The starting design was a 118-residue nanobody directed at a glyoxalase from the Bacteroidota/Chlorobiota group.

Target sequence: MDKKDNTSEVTGIGGVFFTSSNPNKLKEWYTKNLGLDLDEHGIQFRFREHDDPDKEGIIQWSIFSENSDYFAPSNSGFMINYRVQNIETLVESLREKGVQIVDSIQSYPYGKFVHVLDSDNNKIELWEPPTSF

Starting nanobody: QVQLQESGGGLVQAGGSLRLSCAGSGRSFDDYAIAWFRQAPGKEREFVSSILFPSGFTVYRDSVKGRFTIARDNAANAVYLQMNSLKPEDTAVYYCAAQRPDSGKVYWGQGTQVTVSS

Predicted starting complex, target first:
Amino acid sequence: MDKKDNTSEVTGIGGVFFTSSNPNKLKEWYTKNLGLDLDEHGIQFRFREHDDPDKEGIIQWSIFSENSDYFAPSNSGFMINYRVQNIETLVESLREKGVQIVDSIQSYPYGKFVHVLDSDNNKIELWEPPTSF
Amino acid sequence: QVQLQESGGGLVQAGGSLRLSCAGSGRSFDDYAIAWFRQAPGKEREFVSSILFPSGFTVYRDSVKGRFTIARDNAANAVYLQMNSLKPEDTAVYYCAAQRPDSGKVYWGQGTQVTVSS
């Protein structure tokens, strides 16, 4: 059976998030040593989509305070945001496979979100961006 | 607890500009989304703009794209909504909201009045 546009799947990375005990010092390290042009909380890496090169996407690279509980219940200091399509179908499939889903799908004008744990208890953010808005 | 305070509203002529501010107090408000909503008399509250922290992703209601800009001011620990080319239909009470996509909880400010005269 051919895969097609109706498949629920990860379509890319939307963000890379990690914690720091000293965000300012870490930002200085990346600026000085890798030349990243950081704002207060990170940088957006821009790309163009292969099938529509006029369409621009972003990958957010961000530093969180270690005091943030956004990574809970994971004890890991990082979280990947994956862009997805058909998030409801994906979550149904993950539930059937016994994946630990730590919240419910929340819908906002800026997209739909749900969080799951991988087999090492890393928290993953699944994000379906809005089609228009 | 997160407490939000809007400021910067007022009376302005059509075509003018205002800058709204949303400042947090209390615990850390490294909230995961800061959004602006507005409500005109007799109408339902409607979304205006948001910034997803930490991703930095911004979203605008179509009717304000190109006129409004949402941005974070790290020095003031605040989020701003710069409103240019204001129209009478922008008249409303503007509310900021702090949201986190994993909990569904929304913390609202008290609102600030924006009145645009023709």

Residues are numbered sequentially along each chain, without an antibody numbering scheme. All structures and outcomes here were computed, not measured.

The nanobody sat mainly on CDR2 and CDR3. CDR2 lay against the target's Phe17, His41, Tyr110 and Trp127. CDR3 covered target Tyr70, Tyr108 and Phe113, with salt bridges from binder Arg100 to Asp69 and from binder Asp102 to Lys123. CDR1 and the framework added further contacts. Each mutant was made from, and compared with, the best design so far, called the reference.

## Mutant 1

With Tyr32Val and Arg100Lys, one would expect weaker binding than for the starting design. Tyr32 in CDR1 and Arg100 in CDR3 had both rested on target Tyr70, and Arg100 had paired with target Asp69. The mutant could not be placed reliably, so its contacts offered no explanation.

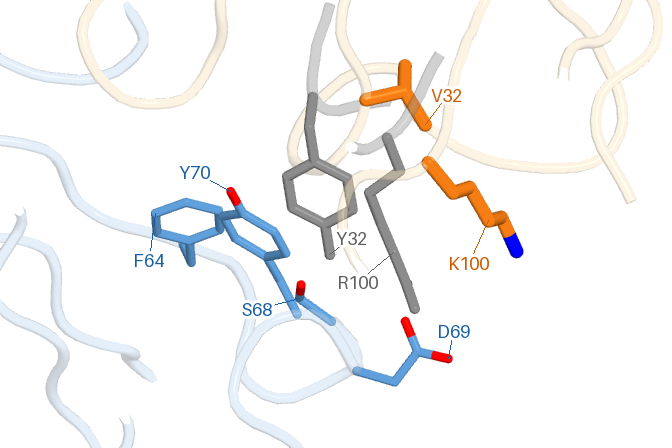
Tyr32Val and Arg100Lys laid onto the earlier pose near target Asp69 and Tyr70, with old side chains gray, new ones orange and target residues blue. Each close-up shows one of several predicted models, with close polar atoms joined by dashes; the text follows the consensus of the predictions, so the two can differ.

## Mutant 2

Phe57Trp in CDR2 brought no shift in predicted binding. The larger ring kept target Trp127 and reached Ile58, but the nanobody moved, and binder Tyr32, Phe53 and Val59 each lost a partner. Gains and losses may have cancelled, and the reference stayed.

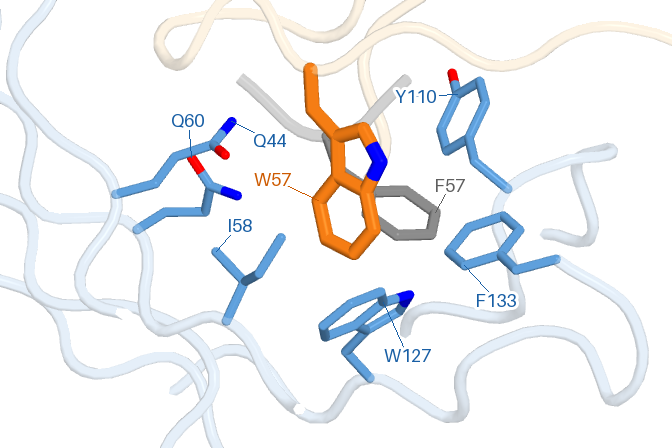
Phe57Trp with target Ile58 and Trp127.

## Mutant 3

Phe53Trp with Pro54Tyr put predicted binding up, and this CDR2 pair became the reference. The pose shifted, and Trp53 lay on target Phe64, its backbone hydrogen-bonded to His41. Pro54 had touched target Phe17 and bonded through its backbone to Gln60. Tyr54 spanned Phe17, Phe64 and Tyr70, with a backbone bond to Ser62 and a side-chain bond to Glu125. An aromatic patch beside a carboxylate plausibly suited tyrosine, though neither mutation was tested alone.

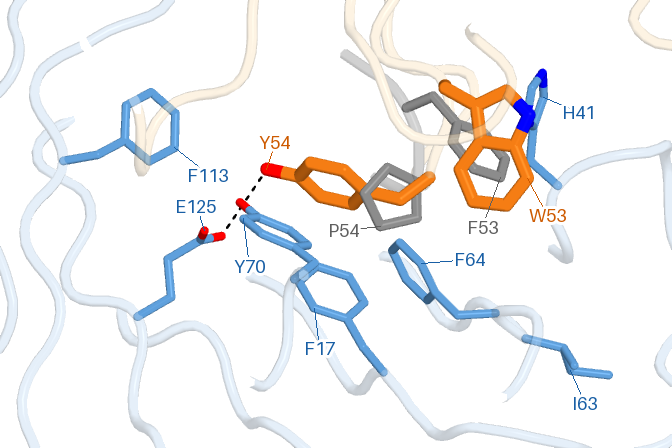
Phe53Trp and Pro54Tyr with target Phe17, His41, Phe64, Tyr70 and Glu125.

## Mutant 4

Ser50Val with Leu52Lys was expected to bind far more weakly than the reference. Both original CDR2 residues had leaned on target Tyr110, and the mutant found no trustworthy pose. Burying a lysine's charge there may have been costly, but that was only an inference.

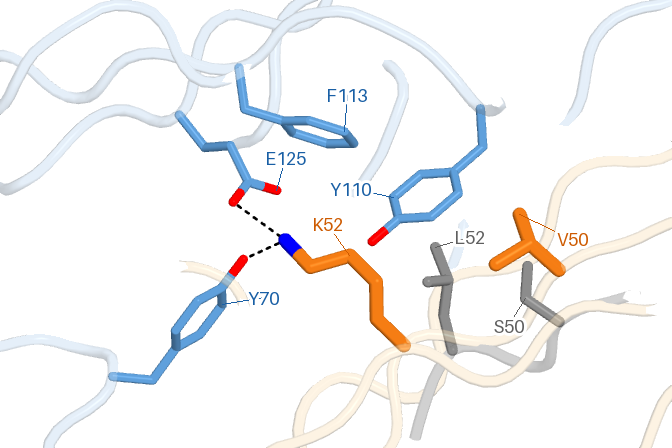
Ser50Val and Leu52Lys with target Tyr110 and Phe113.

## Mutant 5

Ser55Leu gave a large improvement in predicted binding and was carried forward. The CDR2 serine had touched only target Gln60, whereas leucine nestled among Phe17, Asn81, Phe113 and Trp127, probably filling a largely hydrophobic pocket. Its neighbors gained too: binder Leu52 reached target Phe113, Tyr54 hydrogen-bonded to Tyr70, and the Gly56 backbone bonded to Gln44.

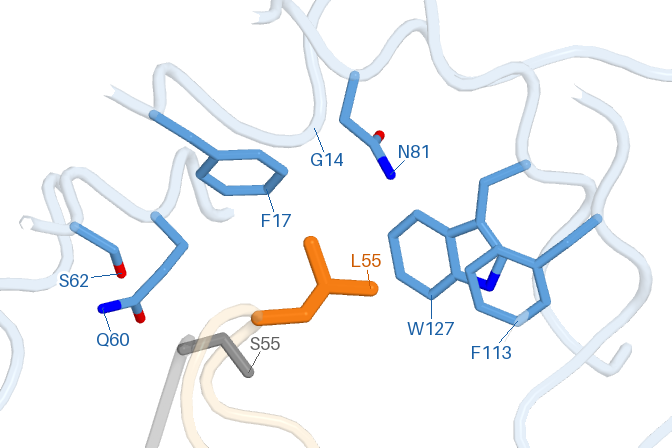
Ser55Leu with target Phe17, Asn81, Phe113 and Trp127.

## Mutant 6

Asp30Ser with Leu55Ile sent predicted binding down. CDR1 position 30 only grazed the target in either form. Ile55 kept target Phe17 and Trp127 but exchanged Asn81 and Phe113 for Gln60. Branching closer to the backbone may have fitted the pocket less well, although the two mutations were not separated.

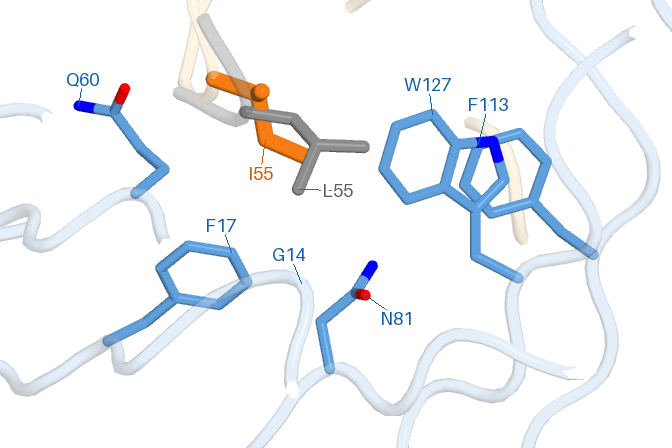
Leu55Ile with target Phe17, Gln60, Asn81, Phe113 and Trp127.

## Mutant 7

One would expect Phe57Ser with Ser103Thr to bind much more weakly than the reference. Phe57 had covered target Tyr110, Trp127 and Pro130, while serine met only Phe133. In CDR3, Thr103 lost the backbone hydrogen bond to target Tyr108. Either loss could have mattered.

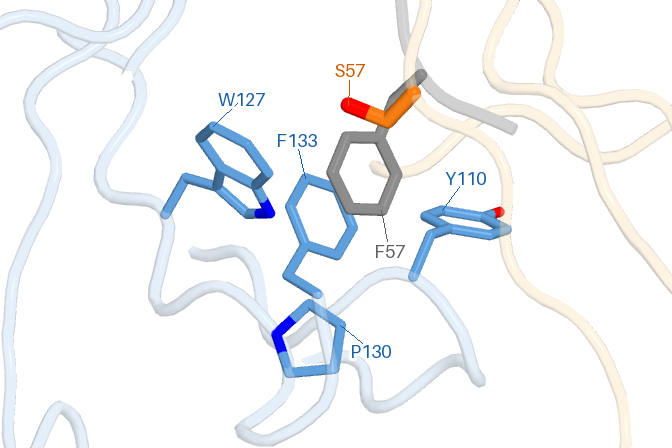
Phe57Ser with target Tyr110, Trp127, Pro130 and Phe133.

## Mutant 8

Leu52Ile left predicted binding about where it was, and leucine stayed. Both isomers lay against target Tyr110 and Phe113, suggesting that this CDR2 site accepted either branching pattern.

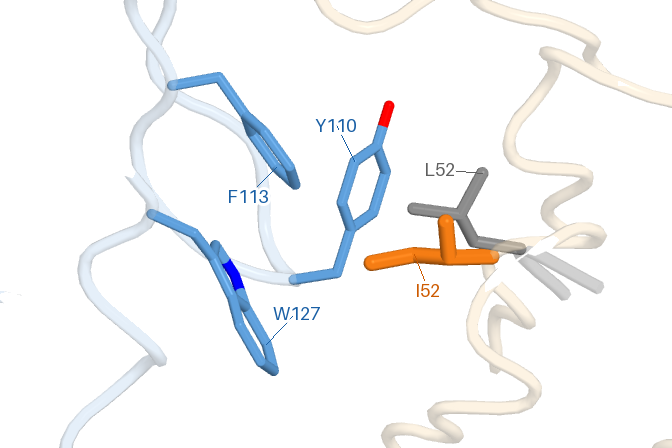
Leu52Ile with target Tyr110 and Phe113.

## Mutant 9

Ile51Tyr with Phe57Ile raised predicted binding, and both entered the reference. Ile51 in CDR2 had made no lasting target contact, and tyrosine only brushed His41. Ile57 retained target Tyr110 and Trp127 and traded Pro130 for Phe133. An aliphatic chain may have settled better among those rings, but the credit could not be divided.

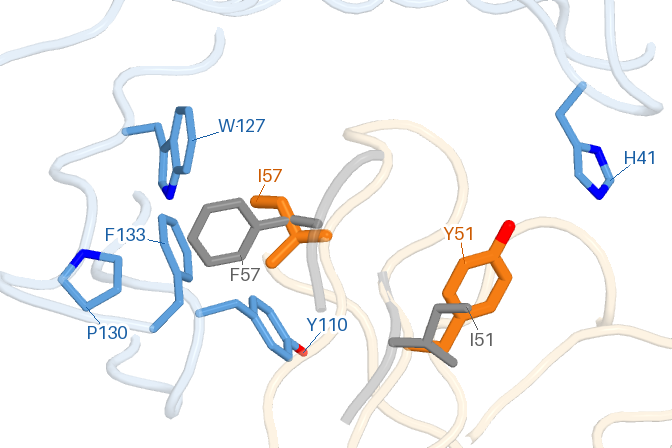
Ile51Tyr and Phe57Ile with target His41, Tyr110, Trp127 and Phe133.

## Mutant 10

Tyr54Phe with Asp102Thr was expected to bind more weakly than the reference. Phe54 kept its aromatic neighbors but, lacking the hydroxyl, lost the hydrogen bonds to target Tyr70 and Glu125. Thr102 in CDR3 stayed on Tyr70 but gave up target His115 and the Lys123 salt bridge. Either set of polar contacts might have accounted for the drop.

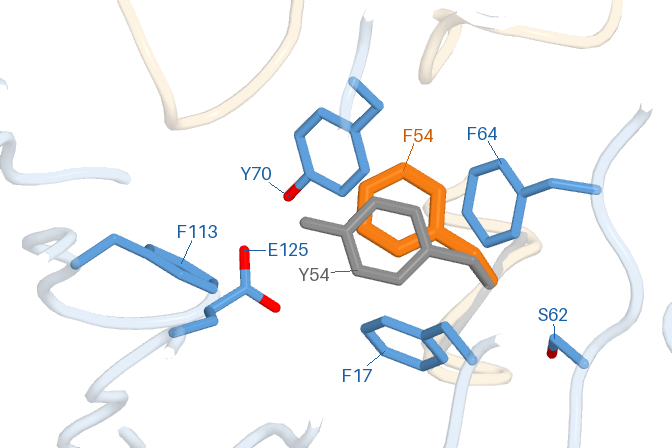
Tyr54Phe with target Phe17, Phe64, Tyr70 and Glu125.

## Mutant 11

Tyr54Asp with Leu55Phe produced a steep decline in predicted binding. Asp54 lost target Phe64 and Tyr70 and set a negative charge beside Glu125, where tyrosine had hydrogen-bonded. Phe55 kept all of leucine's partners and added target Gln44 and Gln60. Repulsion and lost packing at 54 seemed the likelier cause, though crowding at 55 remained possible.

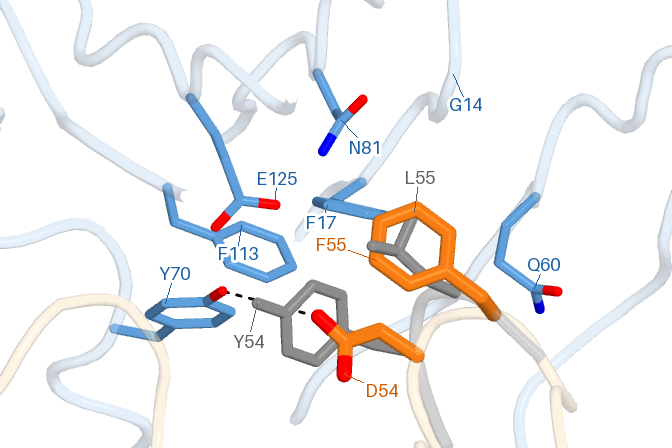
Tyr54Asp and Leu55Phe with target Phe17, Tyr70, Phe113 and Glu125.

## Mutant 12

Val59Ile with Gln99Phe lowered predicted binding. Ile59 in CDR2 added target Phe133 to valine's contacts with Pro109 and Tyr110. Phe99 in CDR3 lay against target Tyr108 and Tyr110 but could not make glutamine's hydrogen bond to Tyr110. The extra packing perhaps failed to repay that bond.

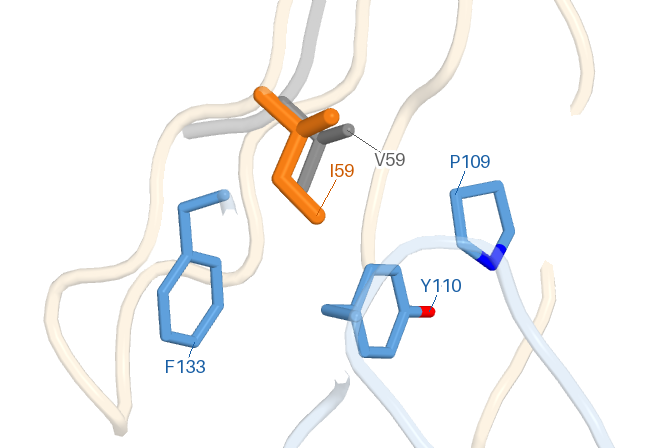
Val59Ile with target Pro109, Tyr110 and Phe133.

## Mutant 13

Asp31Thr with Ala33Pro, both in CDR1, was expected to bind about as tightly as the reference and was not kept. Thr31 gave up a hydrogen bond to target Ser68 but removed a like charge near Asp69, possibly an even trade. Position 33 only skimmed target Tyr110 either way.

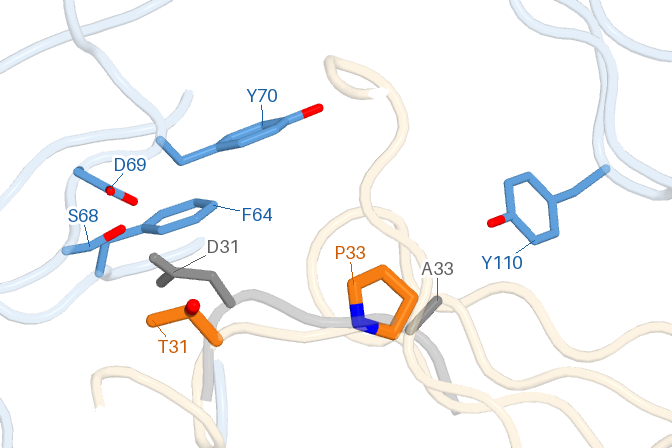
Asp31Thr and Ala33Pro with target Ser68, Asp69 and Tyr110.

## Mutant 14

Ser28Gly made no real difference to predicted binding, so the reference stood. This CDR1 serine had only grazed target Asn67 and Asp69, and glycine made no steady contact. There was probably little to lose.

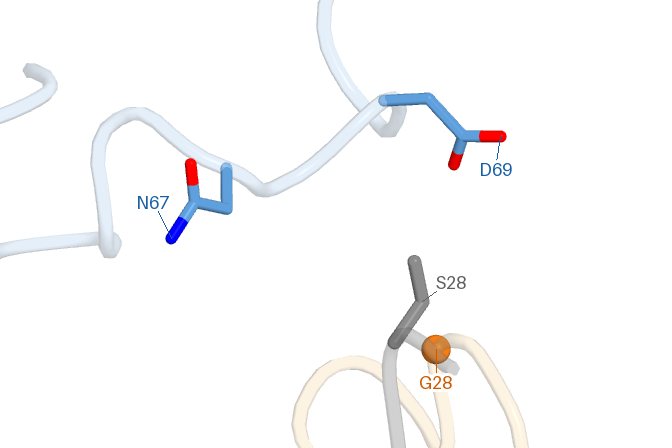
Ser28Gly with target Asn67 and Asp69.

## Mutant 15

Tyr54Asn with Pro101Thr brought predicted binding down. Asn54 still touched target Phe64 and hydrogen-bonded to Tyr70, but lost Phe17, Ser62 and Glu125. In CDR3, Pro101 had rested on target Tyr70 and Phe113, and threonine kept Phe113 while bonding to Tyr70 and Glu125. Those bonds apparently could not replace the packing of the two rings.

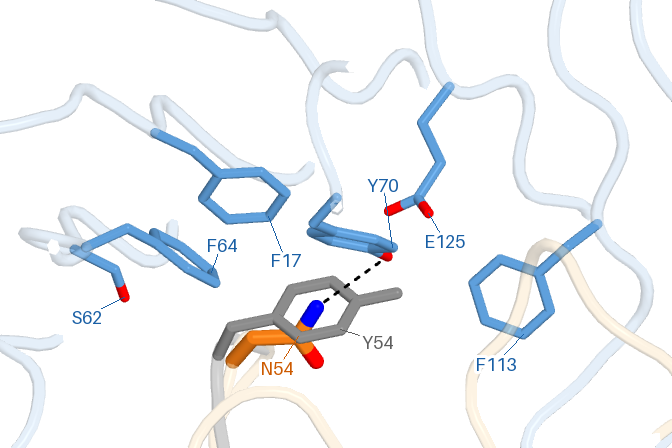
Tyr54Asn with target Phe17, Phe64, Tyr70 and Glu125.

## Mutant 16

One would expect Ile57Leu to bind about as tightly as the reference. Leucine met the same target residues, Tyr110, Trp127 and Phe133, so the two side chains seemed interchangeable here. Isoleucine stayed.

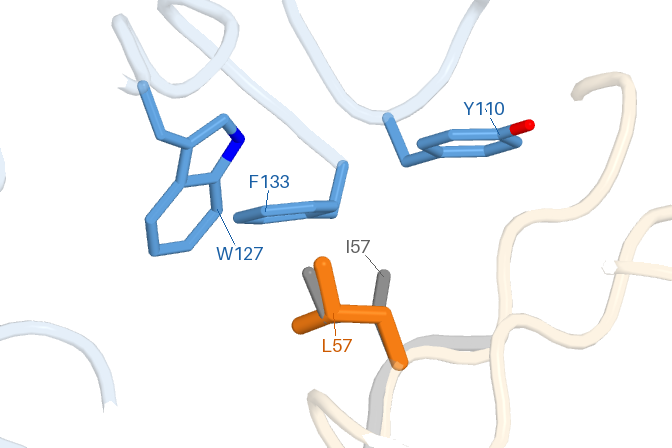
Ile57Leu with target Tyr110, Trp127 and Phe133.

## Mutant 17

Ile57Tyr gave a decline in predicted binding. Tyrosine kept target Tyr110 and Trp127 but swapped Phe133 for Pro130, as phenylalanine had been placed, and binder Lys65 lost its hydrogen bond to the Phe133 backbone. The longer side chain may have disturbed the target's C-terminal end.

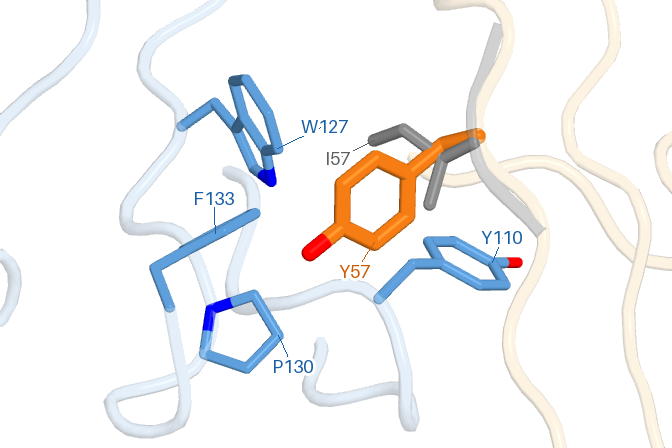
Ile57Tyr with target Tyr110, Trp127, Pro130 and Phe133.

## The final design and what the target wants

The best design was mutant 9, carrying Ile51Tyr, Phe53Trp, Pro54Tyr, Ser55Leu and Phe57Ile, all in CDR2. It was predicted to bind far better than the start, with a confidently modelled interface.

Final nanobody: QVQLQESGGGLVQAGGSLRLSCAGSGRSFDDYAIAWFRQAPGKEREFVSSYLWYLGITVYRDSVKGRFTIARDNAANAVYLQMNSLKPEDTAVYYCAAQRPDSGKVYWGQGTQVTVSS

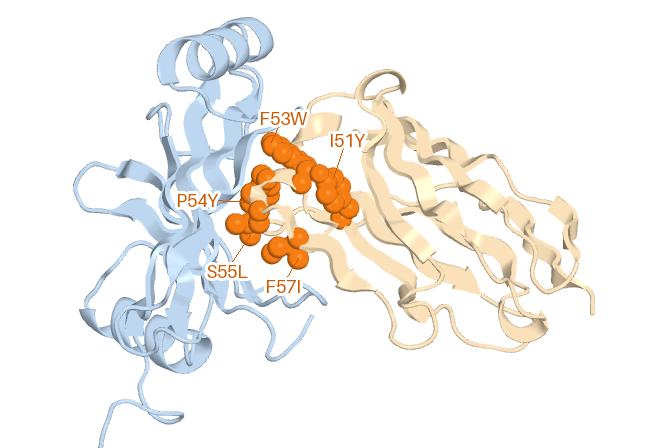
The final complex, with the target pale blue, the binder pale orange and side chains that differ from the start as orange spheres.

The predictions favored a CDR2 that filled the target's aromatic surface. The clearest case was leucine at binder position 55, among target Phe17, Asn81, Phe113 and Trp127. Tyrosine at 54 supplied both a ring for target Phe17, Phe64 and Tyr70 and a hydroxyl for Glu125, alongside binder Trp53 on His41 and Phe64. Leucine or isoleucine served at 52 and 57, both against target Tyr110.

Around this core, the predictions favored keeping binder Pro101 and the polar contacts of CDR3: Gln99 to target Tyr110, Arg100 to Asp69, Asp102 to Lys123 and Ser103 to Tyr108. That evidence came only from paired mutations. CDR1 positions 28, 31 and 33 tolerated the changes tried.

The predictions argued against tyrosine at 57 and, less firmly because other mutations came along, against serine there, lysine at 52, isoleucine or phenylalanine at 55, and any of the replacements for binder Tyr54, especially an acid beside target Glu125.